Designing a minibinder against a histidine phosphatase family protein

The target was a bacterial protein of the histidine phosphatase family, or possibly one domain of it. Its site combined loops, strands and helical turns, with aromatic side chains lying among charged ones.

Target sequence: MAAIKTLTLVRHAKSSWSDTHLSDRDRPLNKRGKRDAPEMGKRMLRHGIRPSLIISSPAKRAWSTAKLIAAEISYPIEFLQREDSLYHASLSEILGVIVAQDNRFNELMIVGHNPGMTDFANFLSPGLTNNLPTAGVVCVQINLDDWNLYEQPKTELLVYDYPKKGI

Starting binder, 65 residues: MTEKDEKLIDEGLDYIEQYLKDSDISTEEYIDIVVAFMKLRLKRNGEKGDEEKIRKVVKKRAKKR

Predicted complex (target, then binder):
């Protein structure tokens, strides 16, 4: 019986606005984002972040962030899940995605967008930040048998990290 | 289940075993994780998945390791 869950929130890495012909959904990572996402993947390994399931917004910038992280942590790319409701998701929509997950997944990672990611991070760890930076990572431990976060369980902040932290 | 599916099971087991060896997670728990993933993959592909058959294949692949 799993009495402990781990949840990691990731805001997508920095994206480009250079191609004005692309829709928001199709905007790619910029050079900074392509550098930062792998670096944060390496830091996740050092922090002991080992997701059993990674779920990402379908936006190109979020999906690319998820793929780069997966490569760094040797997470099989075919295990990555794309979830349409995470595209510019509110706190409520992010919550709905997590609650629906199979209990056998003991550690989830969600890759998405602000402001929903910042709002959700503060929901889990009140007063954490006014703004989760691009490629920012929040990891919490939650004492739950399943993913029912509507019960507002106690959480423990394990990691708050981002590319320029410690500079 | 296809040869591609069996390769994915092996990759899942490699990932979990490589990174969870210091965790409190049991062998049955990480078999469960790979089974859950394969069920999710089959559903996404519009395929019917018999969880018992999936579990047998995952256990068989895990035992060879």

All structures and binding effects described here were computed, and none was measured.

At the start, the binder's first helix laid Y15 against target P51, S74, Y75 and P76, with a hydrogen bond to the P51 backbone. Its second helix covered target F79, F105 and their neighbors, while the third offered E51 to target R104. Each mutant was compared with the parent sequence, meaning the best design up to that point.

K43R, in helix 2, left predicted binding about the same. Neither lysine nor arginine held a steady contact with the target, and the parent sequence stayed.

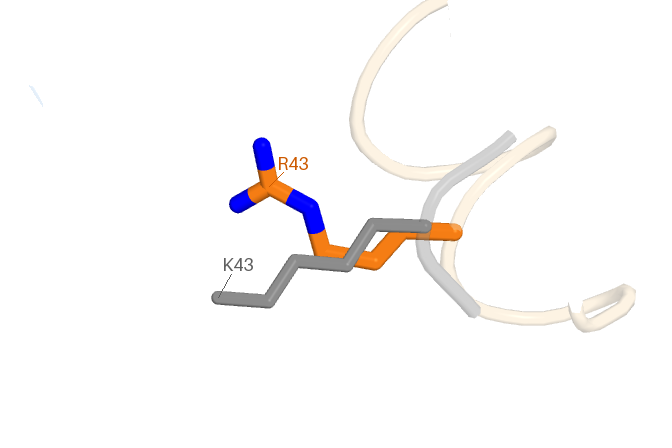
K43R, with the old side chain gray and the new one orange; target residues, otherwise blue, are too distant to appear. Dashes in these pictures mark polar contacts in a single prediction; the description keeps to bonds found in a majority of the models.

Y15F+R44M was predicted to bind much worse. It removed the hydroxyl that Y15 offered to target P51 and the group through which R44, in helix 2, hydrogen-bonded to target Q81. The mutant could not be placed reliably, and either loss may have mattered.

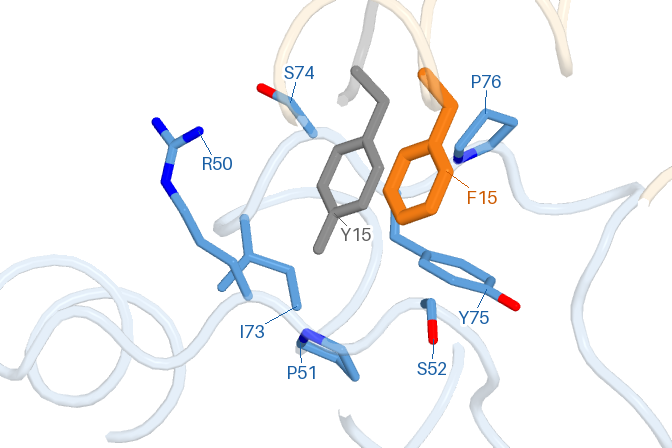
Y15F among target R50, P51, S74, Y75 and P76.

I25T, in a binder loop, ranked level with the parent sequence and was not kept. Isoleucine had only grazed target N106, and threonine made no lasting contact, so there was probably little to lose.

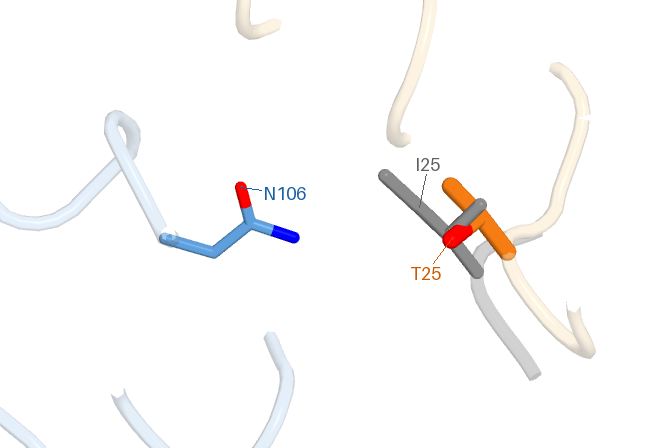
I25T beside target N106.

D24V, next door, was computed to be favorable and entered the parent sequence. Neither residue steadily touched the target. Elsewhere, binder F37 left target E78 and gained S52, L53 and Y75. The loop may have influenced how helix 2 sat, but the contacts gave no direct explanation.

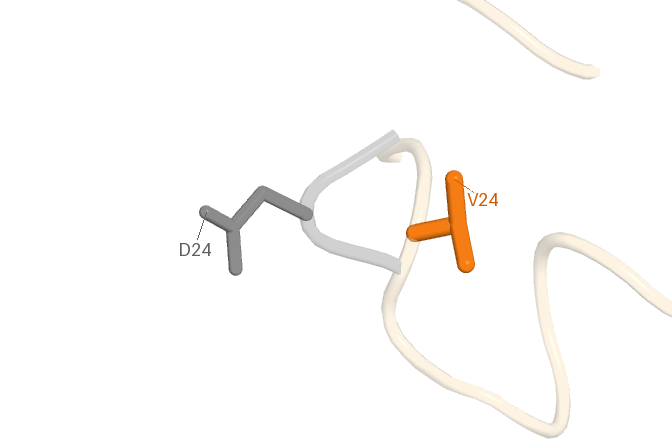
D24V, with no target residue near enough to draw.

With E11D+Y15T+D22A+K39E, predicted binding was weaker. Binder E39 replaced a like-charge pairing with a salt bridge to target R104, although it lay near the acidic D102. D11 lost target P76, and T15 gave up P51, S74 and Y75 while hydrogen-bonding to E78. The losses along helix 1 plausibly outweighed the gains.

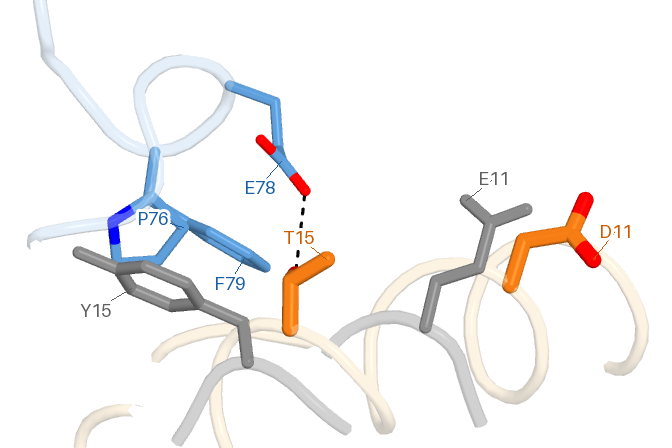
Y15T and E11D near target P76, E78 and F79, with the old binder overlaid on the new pose.

D32S+A36F+F37Y+R44N, all in helix 2, was predicted to destabilize the complex greatly. Binder A36 had nestled against target R104 and F105, and F37 against a largely hydrophobic patch. Added bulk or a buried hydroxyl may have been costly, but there was no dependable structure to inspect.

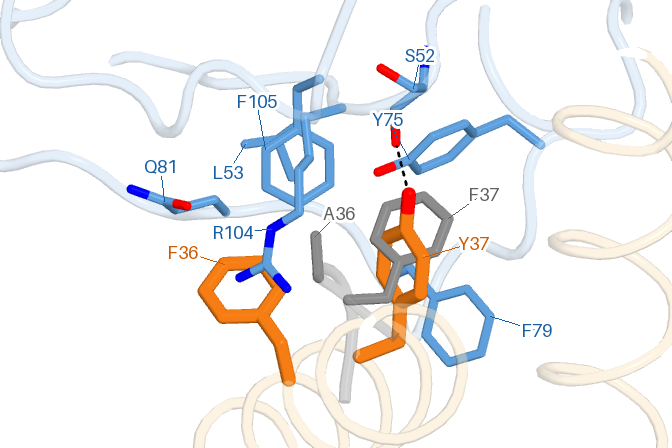
F37Y and A36F with target Y75, F79, R104 and F105.

Y15S+E29W+V35L+L40F ranked far lower, and its position on the target was uncertain. Serine removed the ring at binder position 15, while phenylalanine enlarged a side chain already touching target L53, Q81 and F105. No single mutation could be blamed.

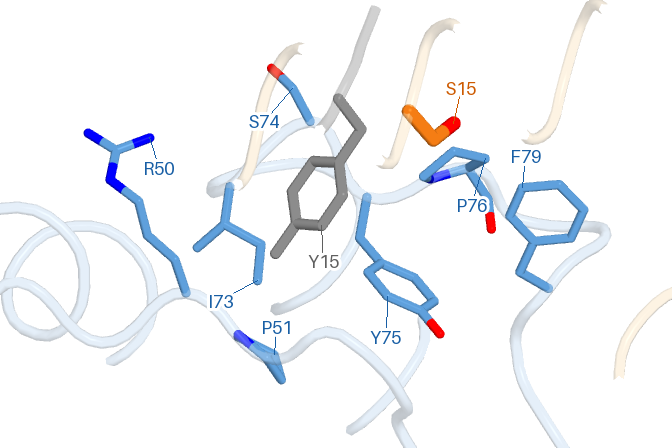
Y15S overlaid on the earlier pose, near target P51, S74, Y75 and P76.

I33Y+L40Y was computed to be unfavorable. Binder Y33 added a hydrogen bond to the target S52 backbone and reached F79, while Y40 kept leucine's partners. However, binder F37 lost target S52 and Y75, and M38 lost F79, suggesting that the new rings displaced their neighbors on helix 2.

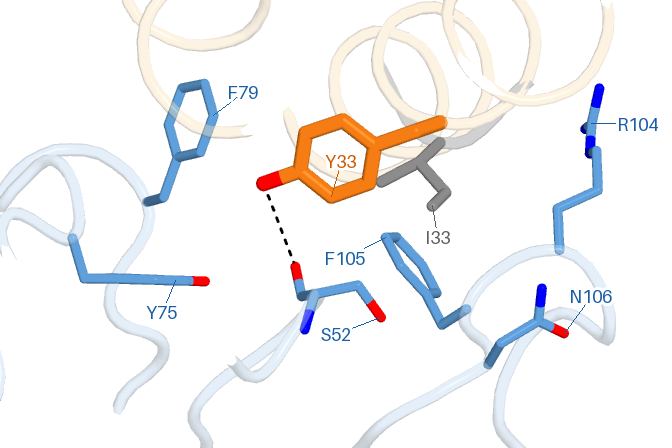
I33Y near target S52, F79 and F105.

Y15R was predicted to bind worse. Arginine formed a salt bridge with target E78 and still touched P76, but abandoned P51, S74 and Y75. An exposed charge pair apparently could not replace tyrosine's broad packing and backbone hydrogen bond.

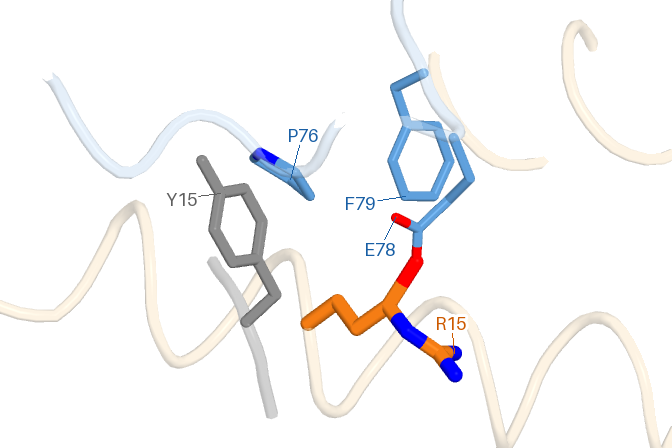
Y15R with target P76, E78 and F79, the old binder superimposed on the new pose.

For Q18Y+Y19Q+I25S+E51S, predicted binding was much weaker. Binder Y19 had hydrogen-bonded to the backbone of target R50 and P51, whereas glutamine bonded to that of I73. The salt bridge from binder E51 to target R104 vanished, and Y15 slipped off target P51. Two separate parts of the interface seemed to loosen together.

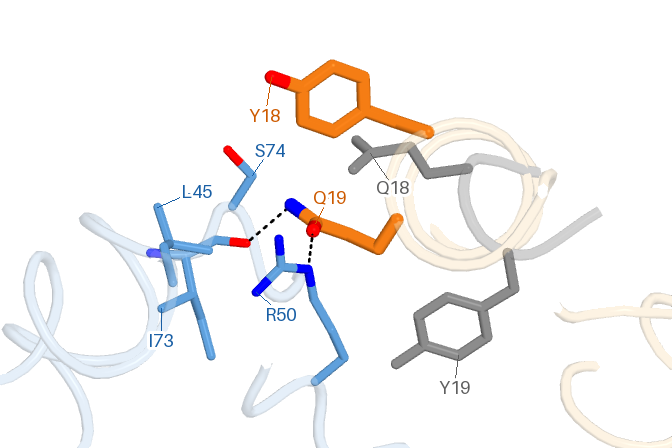
Y19Q and Q18Y near target L45, R50, I73 and S74, with the old binder laid over the new pose.

L8E+G12D+A36L+E51Q was computed to be strongly unfavorable, with no trustworthy binding arrangement. It put acids where helix 1 had met target P76, E78 and F79, enlarged A36, and neutralized the partner of target R104. Repulsion from E78, crowding and the lost charge pair were all possible causes.

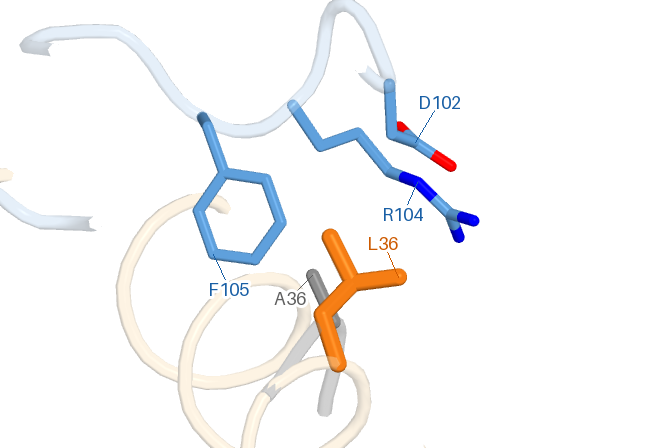
A36L beside target D102, R104 and F105.

L8R+Y19I+L40A+R44A ranked far below the parent sequence. It removed side chains that had hydrogen-bonded to target R50, P51 and Q81, and replaced two interface leucines. The modelled complex was too uncertain to separate these effects.

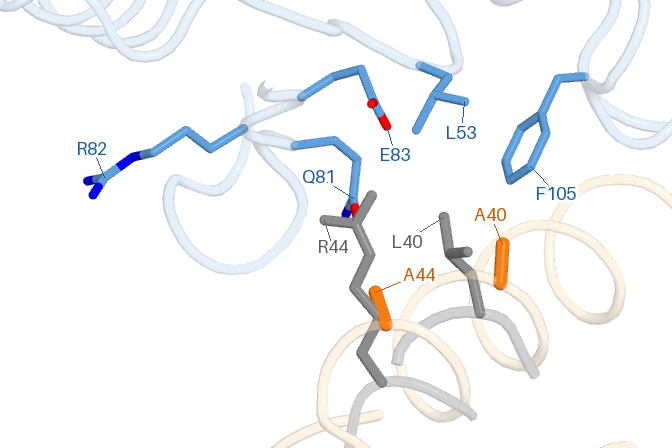
R44A and L40A overlaid on the earlier pose, near target L53, Q81 and F105.

Y15T alone was predicted to destabilize the complex severely. No reliable placement emerged, presumably because threonine was too short to span target P51 and P76 as tyrosine had. The same mutation had fared less badly alongside E11D+D22A+K39E, so its companions may have partly compensated.

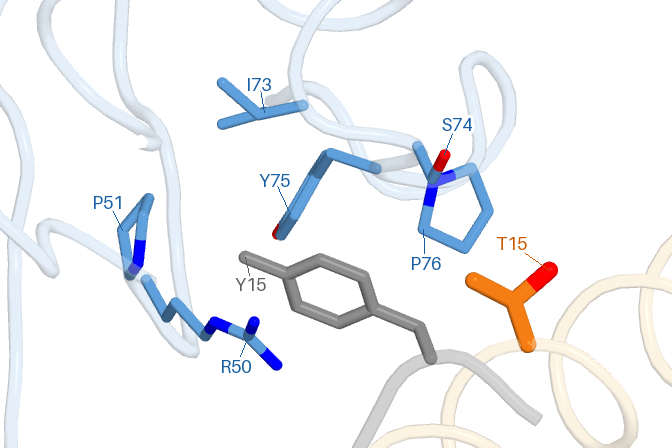
Y15T among target P51, S74, Y75 and P76.

Y19Q+A36N+F37W+E51F ranked lower. Binder W37 retained most of phenylalanine's partners and hydrogen-bonded to the target S52 backbone. But positions 36 and 51 both lost target R104, and position 19 lost its bond to P51, which may have cost more than tryptophan supplied.

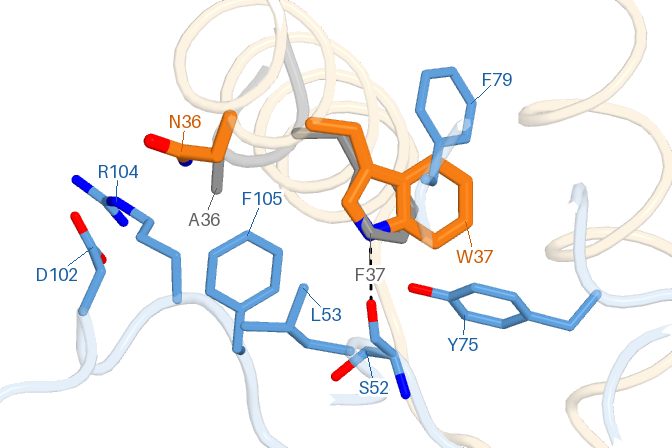
F37W and A36N with target S52, F79, R104 and F105.

F37L+L40A was predicted to bind much better and became the parent sequence, retaining D24V. Both side chains shrank: L37 touched only target F79 and F105, and A40 just brushed Q81. Meanwhile, on helix 1, I16 gained target S52, Q18 settled against R50, and Y19 hydrogen-bonded to E107. A slimmer helix 2 may have let helix 1 sit closer, although neither mutation was tested alone.

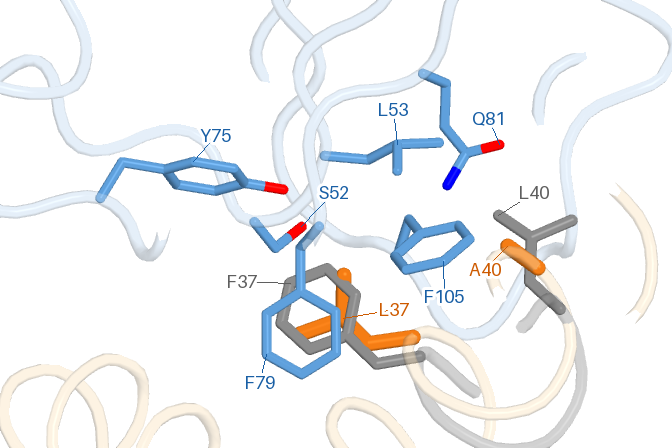
F37L and L40A facing target L53, F79, Q81 and F105.

With E11K+Q18P+R41Y+R44H, predicted binding was stronger, and these mutations were kept. Binder K11 still touched target P76 and formed a salt bridge with E78. Position 41 traded its own bridge to E78 for tyrosine packing against E78 and F79. H44 lay against target Q81 and R82, giving up arginine's latest hydrogen bonds, to the E78 and L80 backbone. P18 stayed on target R50, though proline usually strains a helix. Relocating the salt bridge while adding ring packing may have helped, but the credit belonged to the group.

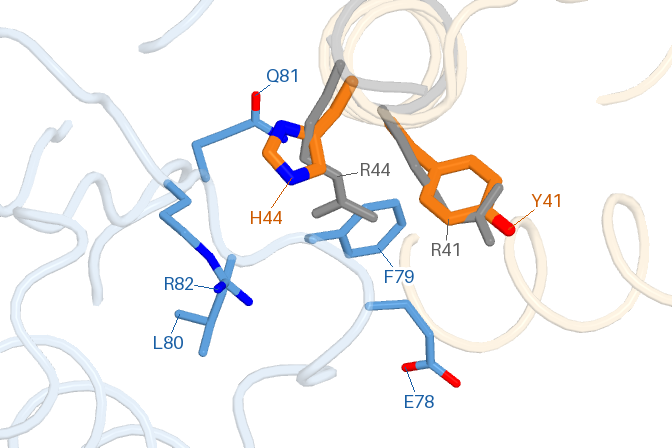
R44H and R41Y beside target E78, F79, Q81 and R82.

The best design overall therefore carried E11K+Q18P+D24V+F37L+L40A+R41Y+R44H, and its predicted binding was far stronger than the starting binder's.

Final sequence: MTEKDEKLIDKGLDYIEPYLKDSVISTEEYIDIVVALMKAYLKHNGEKGDEEKIRKVVKKRAKKR

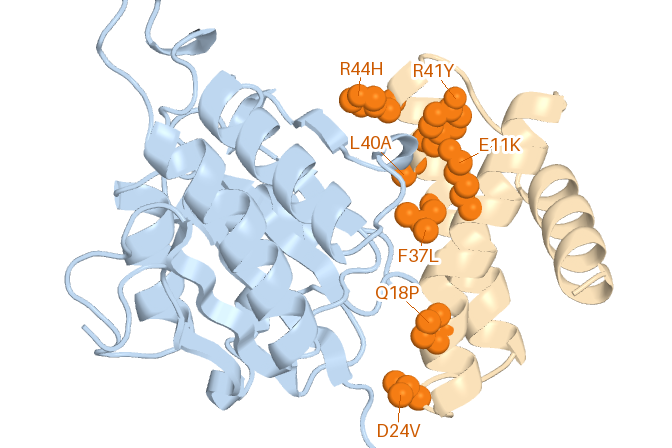
The final complex, with the target pale blue, the binder pale orange and side chains changed from the start as orange spheres.

So what did this target want? Most clearly, the predictions favored tyrosine at binder position 15, with its ring on target S74, Y75 and P76 and its hydroxyl at the P51 backbone. They also favored keeping Y19 by target R50 and E107, and E51 opposite R104, though those positions changed only in combinations.

Along helix 2, they favored compact, nonpolar side chains: A36 and L37 over target F105 and F79, with A40 beside Q81. Around target E78, the preferred combination offered a positive charge from K11 and packing from L8 and Y41, with H44 farther along at Q81 and R82. Valine was favored at loop position 24 despite having no steady contact.

The things to avoid, by these predictions, were replacing Y15 and, more tentatively, adding bulk to the contact face of helix 2, placing acids near target E78, or giving up the salt bridge to R104.